# Tuning a minibinder against a DNA adenine methyltransferase

The target, a DNA N-6-adenine-methyltransferase from Bacillota: MQALFSSEKMNWETPQMLFKKLDNIFKFEIDVAADENNKKCKKYYGLKEDGLNQTWKTEQGGAVWCNPPYGRDIRKWAEKAYKESKLHNTTIVMLIPSRTDTQYFHDYIYNKAKLFFIRGRLKFINEKKQEEHSAPFPSMIVIYNSKGENLEAINER

The starting binder, 89 residues long: MKDDEVDEEEIKFVEDFVNNEEKFKEIEKDYPELAKYLKEAYKLDLTKEEKREIAYYFLSLLGSAWLDHYAEKLLKYAEKLLEEHKKKQ

Predicted starting complex, target first:
């Protein structure tokens, strides 16, 4: 019987350097779309908790990190982020594809958040195996309810 | 209004990824059953909408914290496609 499997699974997450840069600026307290093995914050909402059904409020003046699944549900995540940011006066930072022609972009993002468009394509990295794969879409950083953070640092190398 | 969040470039990216042995090796290593069924599915005469649904799950897998969840959904969809296309022959 072999009940144990390799712990080295594919991990095509947001590049660690991008996350570290944003974390230095925003001090993330909650990762709303994560699991135990890839969470970016001690406090996180996994598949069982379902971040769409949770309160997105921070306690130490930091921010919420939201890198949601990129399929057909992005609208739900953008709507949630917009509404929670207003309801709880919470800074929320999303990383999503730059789909500016969609209805959800105009409903929940355009003129409702600060936007940073990432030049080129993000490369998802399996850090243990030193492999990377370019995303098939451009990406943007969506910032709801910024509180005077040094946003120019986002564009630094 | 229905937004089509998986566009033609994304559909092509996923198809090219699955058909590239070097890029696909990591999928084969971590999800061998999915890799087998997904490769078999792309040998079928898939409609654009079938390719779009595969791409939806595949891109969710790539960009998601919930890899096992989306790998399972993609595997089940690939199995469904293989079964449906065999029954119609």
């Amino acid at each position: 019987m072999q009940a144990l499997f390799s712990s080295e699974k594919m991990n095509w997450e947001t590049p660690q350097m991008l996350f570290k840069k944003l974390d230095n600026i925003f001090k993330f307290e909650i990762d709303v779309a994560a699991d135990e093995n890839n969470k970016k914050c001690k406090k996180y909402y996994g598949l069982k908790e379902d971040g769409l059904n949770q309160t997105w409020k921070t306690e130490q003046g930091g921010a919420v990190w939201c890198n949601p699944p990129y399929g057909r549900d992005i609208r739900k995540w953008a709507e949630k982020a917009y509404k929670e940011s207003k309801l709880h006066n919470t800074t929320i930072v999303m990383l999503i594809p730059s789909r500016t022609d969609t209805q959800y972009f105009h409903d929940y993002i355009y003129n409702k958040a600060k936007l940073f468009f990432i030049r080129g394509r993000l490369k998802f990295i399996n850090e243990k195996k030193q492999e990377e794969h370019s995303a098939p879409f451009p990406s943007m950083i969506v910032i709801y309810n910024s509180k005077g953070e040094n946003l120019e640092a986002i564009n630094e190398r | 209004m229905k937004d089509d969040e998986v566009d033609e470039e994304e559909i092509k990216f996923v198809e090219d990824f699955v058909n590239n042995e070097e890029k696909f090796k990591e999928i084969e290593k971590d999800y061998p059953e999915l890799a087998k069924y997904l490769k078999e599915a792309y040998k079928l005469d898939l409609t654009k909408e079938e390719k779009r649904e595969i791409a939806y799950y595949f891109l969710s897998l790539l960009g998601s914290a919930w890899l096992d969840h989306y790998a399972e959904k993609l595997l089940k969809y690939a199995e469904k496609l293989l079964e449906e296309h065999k029954k119609k022959q």

The site was mostly loops, including target A33 to N38, G46 and L47, P69 to R72, R99, and the stretch from H133 to F137. The starting binder met these with several helices and the loop between helices 4 and 5. All structures and effects on binding here were computed rather than measured, and may be mistaken.

## The helices and the central loop

Mutant 1 was E9W/E26Y/Y70D. Binder E9 had formed a salt bridge with target R121, E26 had touched target M10 and N126, and binder Y70 had rested on target P69. The modelled interaction got weaker, and the start remained the running best. No reliable pose emerged, leaving the cause unresolved.

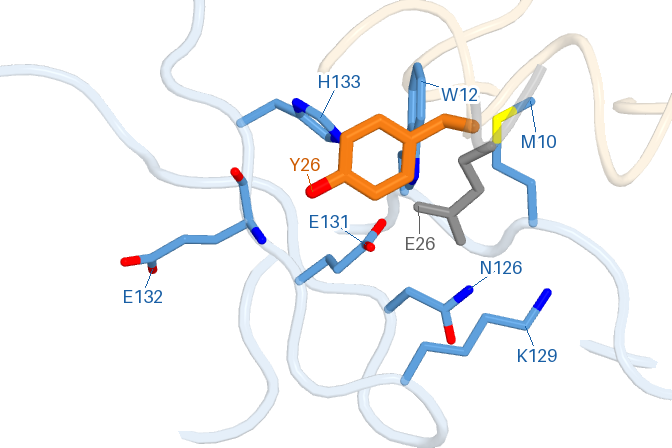
E26Y laid onto the earlier pose near target M10, N126 and H133, with the old side chain gray, the new one orange and target residues blue. In every panel, a dashed line is a polar contact in that particular model; the text goes by what most predictions agree on, which may be fewer bonds.

In mutant 2, E5F/A65Q, binder E5 had hydrogen-bonded through its backbone to target R99, while A65 had touched target A34 and N38. The modelled interaction held about level, so neither mutation was kept. F5 lay against target Y70, P97, R99 and F137, and Q65 added a hydrogen bond to target N38. Small packing losses elsewhere may have offset these gains.

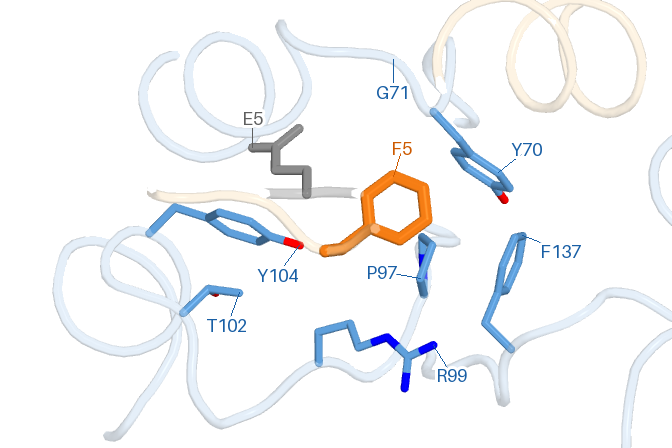
E5F with target Y70, P97, R99 and F137.

Mutant 3, F13L/L62Y, changed binder F13, which had sat on target P136, and L62, which had leaned on target W12. The modelled interaction got stronger, making this the running best. The pose shifted: L13 stayed on target P136, while Y62 nestled among target Y70, F124, A135, P136 and F137 and made a backbone hydrogen bond with target Y70. Binder E9 now paired with target R99. An aromatic ring plausibly suited this nonpolar patch, although neither mutation was tested alone.

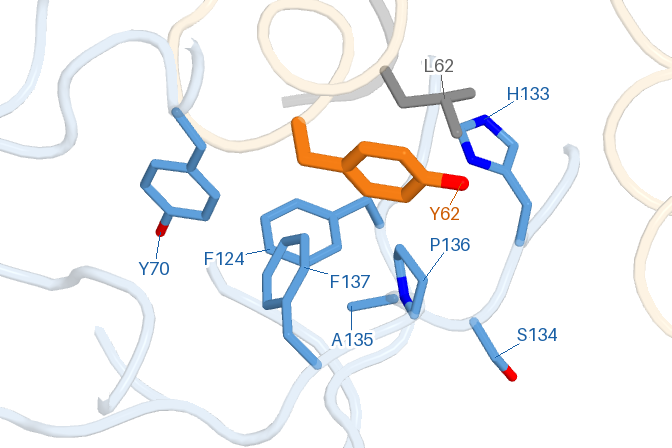
L62Y with target Y70, F124, A135, P136 and F137.

## The tryptophan site and its surroundings

Mutant 4 combined D3L/W66R. Binder D3 had paired with target R75; W66 had covered target A33, A34, G46, L47, P69 and W77. The modelled interaction weakened, and the pair was dropped. L3 touched target Q103, while R66 retained only target L47 and a hydrogen bond to the target A34 backbone. In this pose, arginine apparently replaced little of the indole's packing.

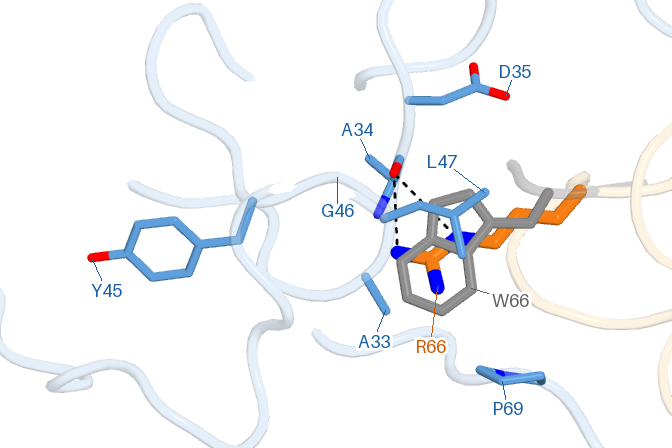
W66R with target A33, A34, G46, L47 and P69.

Y62F/W66Y, mutant 5, swapped both the binder ring beside target P136 and F137 and the one spanning target A33 to W77. Little changed in the modelled interaction, and mutant 3 stayed the running best. F62 kept its packing without the backbone hydrogen bond, suggesting that the ring mattered more than the hydroxyl. Y66 covered a smaller patch of target G46, L47 and P69.

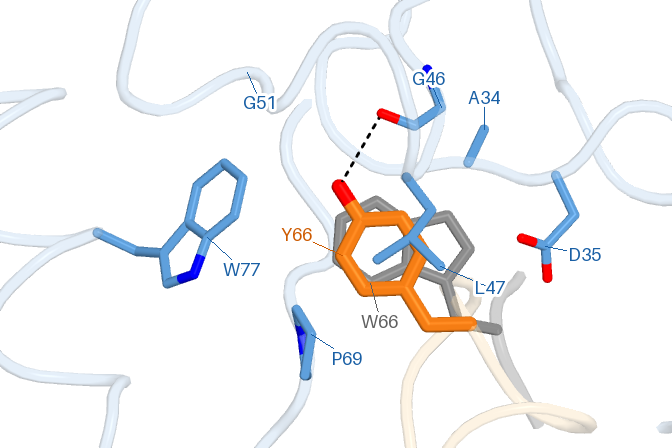
W66Y with target G46, L47, P69 and W77.

Mutant 6 was E9R/F58I. Binder E9 had bridged to target R99, close to target D101; F58 had made no lasting target contact. A far weaker modelled interaction ruled it out. No dependable pose was found. Placing arginine opposite arginine could have caused repulsion, but shrinking F58 might also have disturbed the binder's own packing.

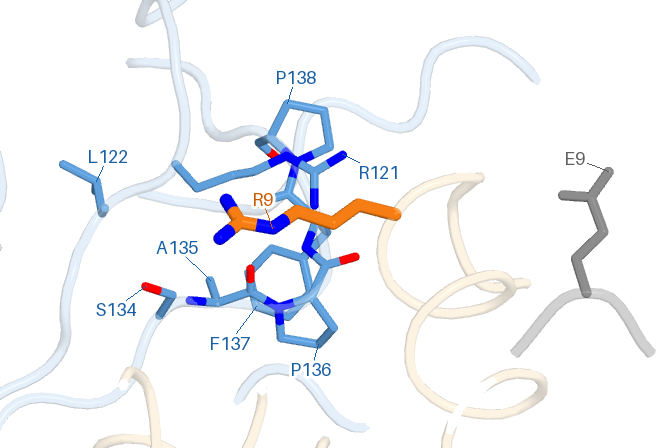
E9R laid onto the earlier pose, with target R121, P136 and F137.

In mutant 7, E26K/A65P, binder E26 had touched target H133 and hydrogen-bonded to the target S134 backbone, and A65 had lain against target A34 and N38. The modelled interaction came out weaker, so both were discarded. K26 reached the backbone of target E132 instead, and P65 touched target A33 and A34. Losing the H133 contact or stiffening the loop may have been costly.

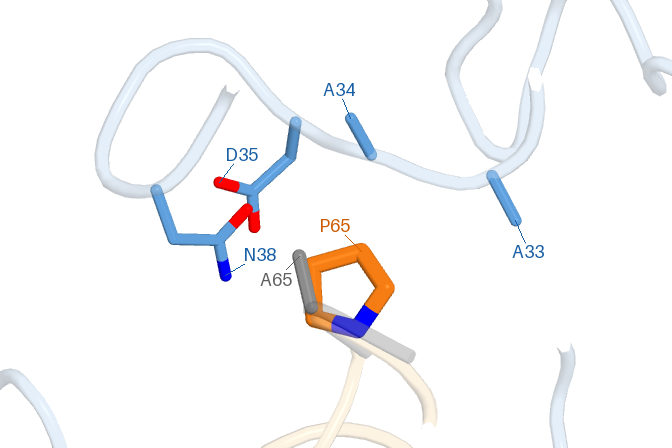
A65P with target A33, A34, D35 and N38.

## Helix 4 and the periphery

Mutant 8, V6A/L59F, altered binder V6, which had no consistent target partner, and L59, which had rested on target F137. The modelled interaction was essentially unchanged, and the running best stood. The larger F59 found only the same partner. Binder K29 gained a salt bridge to target E131 while E9 lost its bridge to target R99, perhaps an even trade.

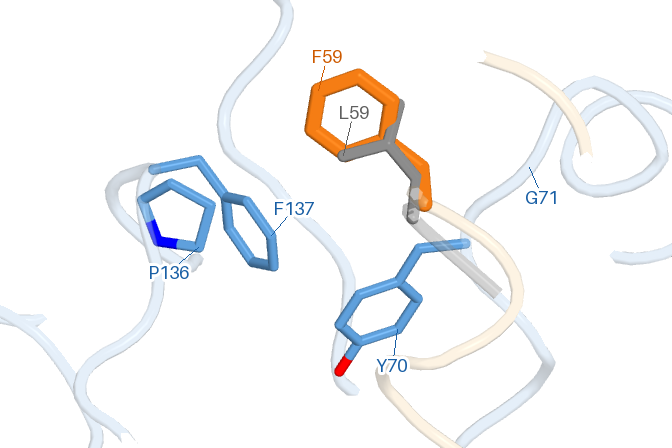
L59F with target Y70, G71, P136 and F137.

Mutant 9 carried K2T/S60T/D68N. Binder K2 had been clear of the target, S60 had hydrogen-bonded to the target G71 backbone, and D68 had brushed target N126 and K128. This weakened the modelled interaction and was not retained. T60 lost the hydrogen bond and only grazed target P69 and Y70, while T2 and N68 found no regular partners. Threonine's extra methyl may have hindered a close approach to the backbone.

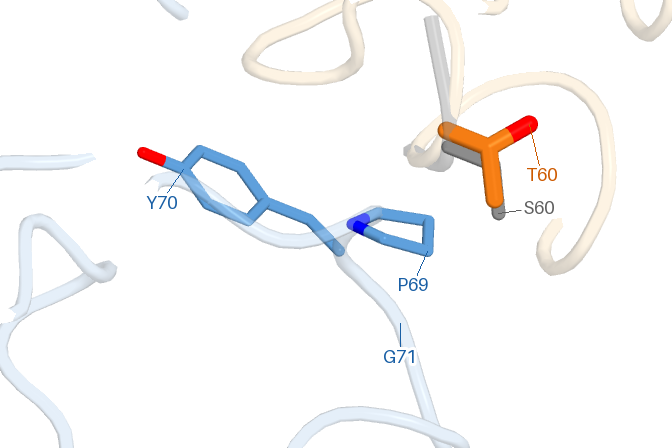
S60T with target P69, Y70 and G71.

For mutant 10, D3L/Y31F/L67H, the original contacts were binder D3's salt bridge to target R75, and Y31's hydrogen bond and L67's light touch to target N126. The modelled interaction strengthened, and all three entered the running best. Yet L3 merely skimmed target R75, and F31 and H67 had no stable target contacts. Binder S64 gained packing on target A33, but the contacts did not really explain the improvement.

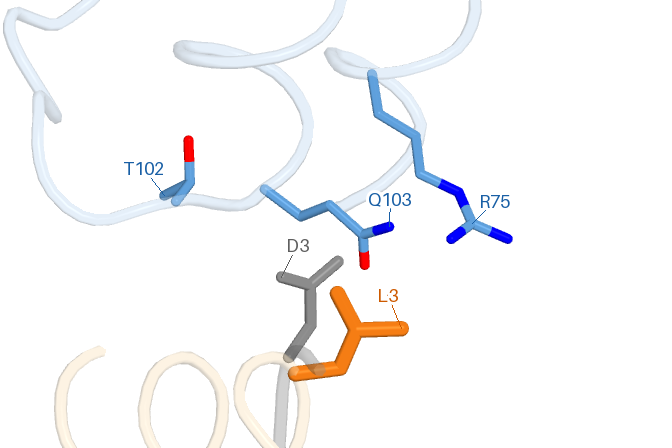
D3L with target R75, T102 and Q103.

## Around the target's prolines

Mutant 11, L13E/Y70L, replaced binder L13 on target P136 and binder Y70 on target P69. The modelled interaction became much weaker, leaving mutant 10 the running best. The complex had no trustworthy pose. A carboxylate would probably sit poorly on proline, and leucine lacks tyrosine's flat face; both mutants that replaced binder Y70 lost a reliable pose, though each carried other changes.

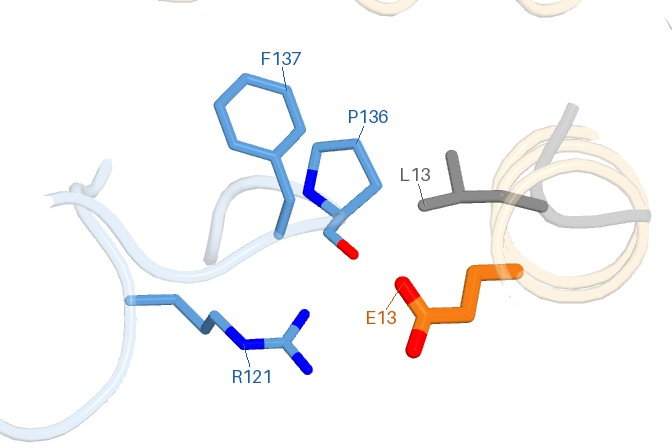
L13E with target R121, P136 and F137.

Mutant 12 was G63I/H67L. Binder G63 had made a backbone hydrogen bond to target N67, whereas binder H67 had no steady partner. The modelled interaction weakened sharply, and the mutant was rejected. No convincing pose remained. Since earlier designs had accommodated leucine at 67, G63I was the likelier cause: a branched side chain may not have fitted the space or backbone shape available to glycine.

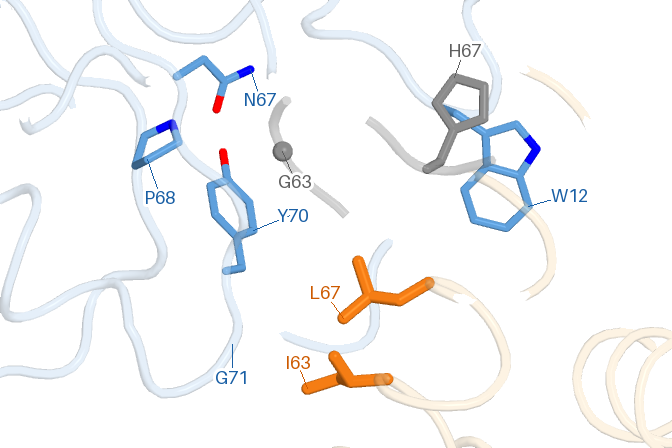
G63I and H67L laid onto the earlier pose, with target N67, P68, Y70 and G71.

In mutant 13, E26S/D30N/W66Y, binder E26 had touched target H133, D30 had lacked a regular contact, and W66 had spanned target A33, A34, G46, L47, P69 and W77. The result was a weaker modelled interaction, and nothing was carried forward. S26 kept target H133, N30 hydrogen-bonded to target N126 and K129, and Y66 missed target W77. Tyrosine had been tolerated in mutant 5, so contacts lost elsewhere, including binder Y56's with target D73, may have contributed.

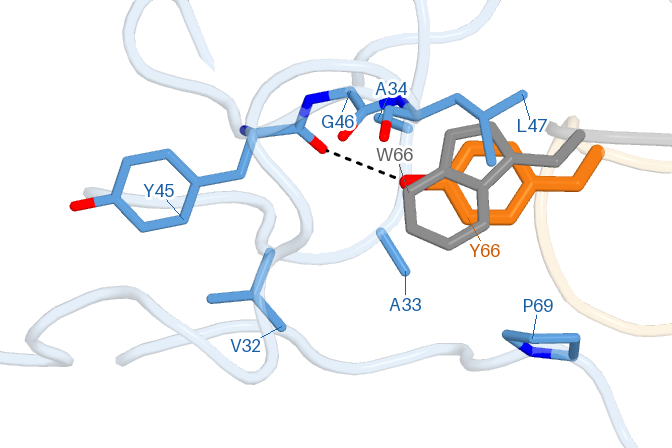
W66Y with target A33, A34, G46, L47 and P69.

R52W/L59I made mutant 14. Binder R52 had sat near the like-charged target R72, and L59 on target F137. The modelled interaction neither strengthened nor weakened appreciably, so the running best was unchanged. W52 lay against target R72, and I59 moved to target Y70 and G71. Relieving the apparent repulsion brought no net benefit here, and position 59 seemed tolerant of different hydrophobic shapes.

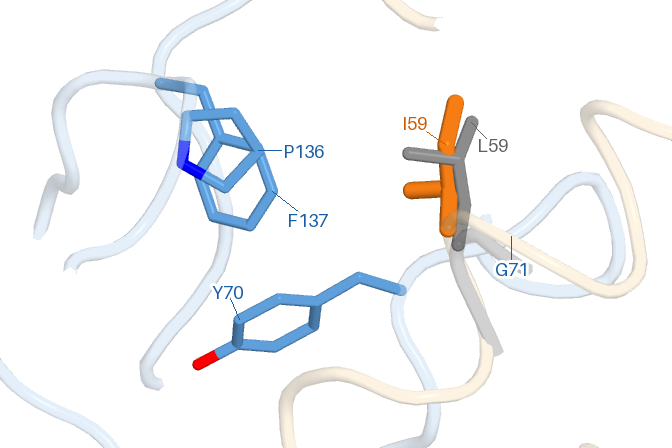
L59I with target Y70, G71, P136 and F137.

Mutant 15, E9V/E26W/Y62G, changed binder E9, paired with target R99; E26, on target H133; and Y62, against target Y70, P136 and F137. The modelled interaction got weaker, and the set was abandoned. W26 kept target H133, but V9 had no persistent contact and G62 scarcely reached target Y70 and F124. Removing both a salt bridge and an aromatic anchor probably accounted for the loss.

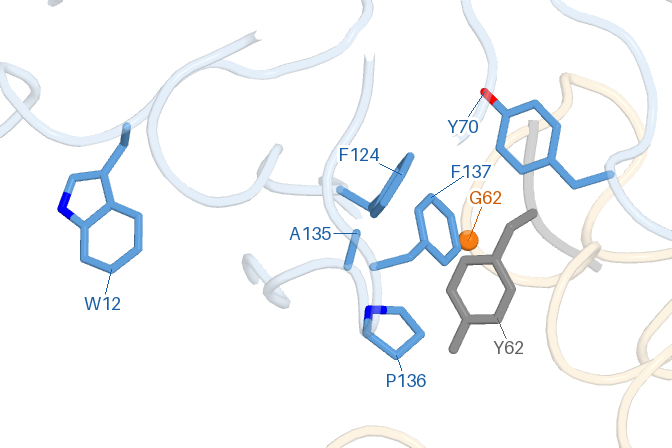
Y62G with target Y70, F124, P136 and F137.

## The loop and its flanking helices

Mutant 16 was D30H/S64F. Binder D30 had no fixed partner, while S64 had tucked against target A33, P68 and P69, with backbone hydrogen bonds to target N67 and P68. The modelled interaction was greatly weakened, and both mutations were dropped. H30 engaged target H133, but F64 lay against target P15, N67 and F124, without the old backbone bonds. The bulky ring likely displaced the loop.

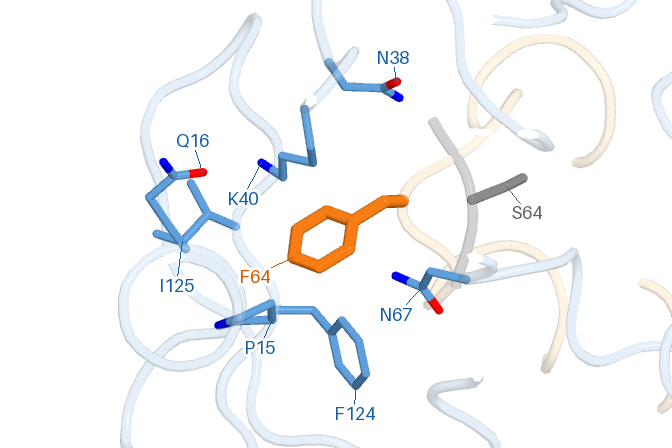
S64F with target P15, N38, N67 and F124.

Mutant 17 combined W66Y/H67R/H69I. Binder W66 had filled the patch between target A33 and W77, H67 had been free of steady contacts, and H69 had touched target L47. The modelled interaction got far weaker; mutant 10 remained the running best. Y66 lost target G46, W77 and the bond to the A34 backbone. R67 found no partner, I69 kept target L47, and binder E9 lost target R99. These losses may have added up, but no single cause stood out.

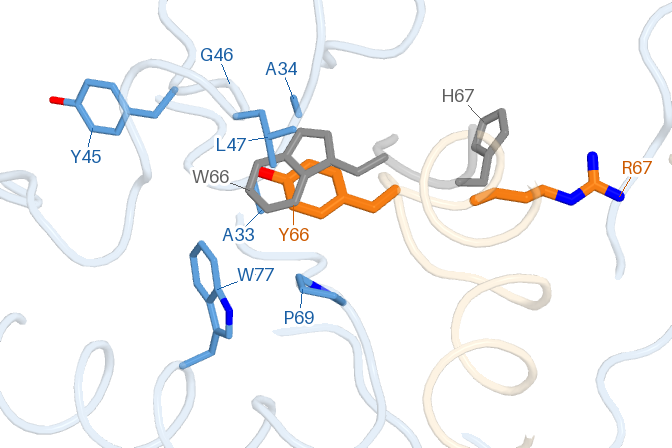
W66Y and H67R with target A33, A34, L47 and P69.

In mutant 18, Y56D/W66R, binder Y56 had lain along target G71, R72 and D73, hydrogen-bonding to D73, and W66 had again covered the patch around target A34, L47 and P69. The modelled interaction grew stronger, giving a new running best. D56 formed a salt bridge with target R72 and hydrogen-bonded to its backbone. R66 packed on target A33, A34, D35 and L47 and bonded to the backbones of target A34, Y45 and G46, as suits a side chain rich in hydrogen-bond donors. It had achieved much less in mutant 4, so its value probably depended on context; the credit could not be divided between the two mutations.

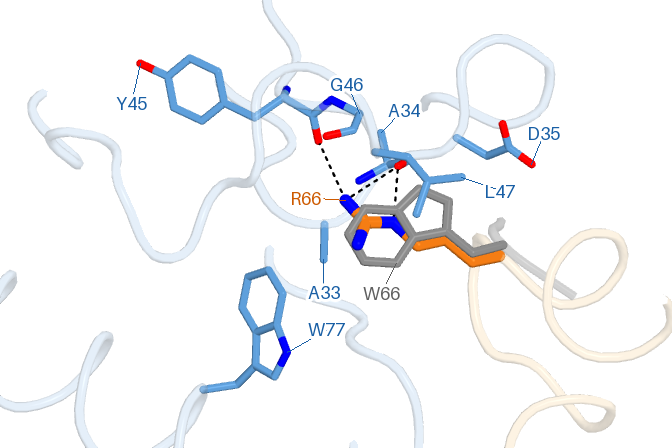
W66R with target A34, D35, Y45, G46 and L47.

## What the target wanted

Mutant 18 was the best design overall, carrying D3L/F13L/Y31F/Y56D/L62Y/W66R/L67H, with a confidently predicted interface and a far stronger modelled interaction than the start.

Its sequence: MKLDEVDEEEIKLVEDFVNNEEKFKEIEKDFPELAKYLKEAYKLDLTKEEKREIADYFLSLYGSARHDHYAEKLLKYAEKLLEEHKKKQ

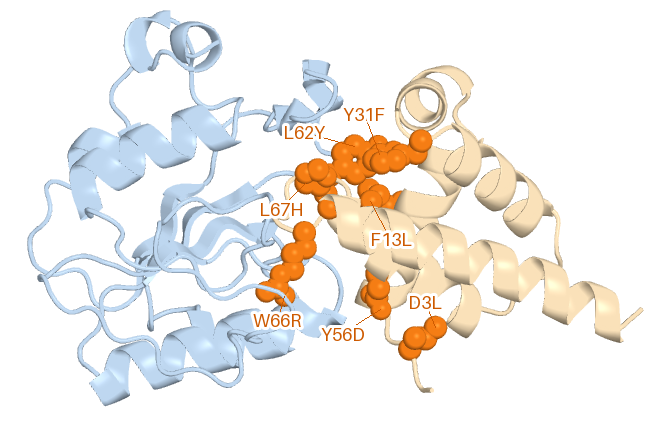
The whole final complex, with the target pale blue, the binder pale orange and the side chains that differ from the start as orange spheres.

The predictions favored a binder loop fitted closely to the target backbone: an aromatic ring at 62 against target P136 and F137, followed by small residues, G63 and S64, beside target N67 and P68. Binder position 66 could use tryptophan's broad packing or, in the design carrying D56, arginine's hydrogen bonds.

Around that loop, the models favored binder acids at 9 and 56 facing target R99 and R72, serine at 60 by target G71, and nonpolar contact with the target prolines, from leucine at 13 and tyrosine at 70. Since every mutant changed several residues, these preferences remained inferences. The predictions argued against bulk at binder 63 or 64, charge at 13, removing the ring at 62 or 70, and giving up the acid at 9.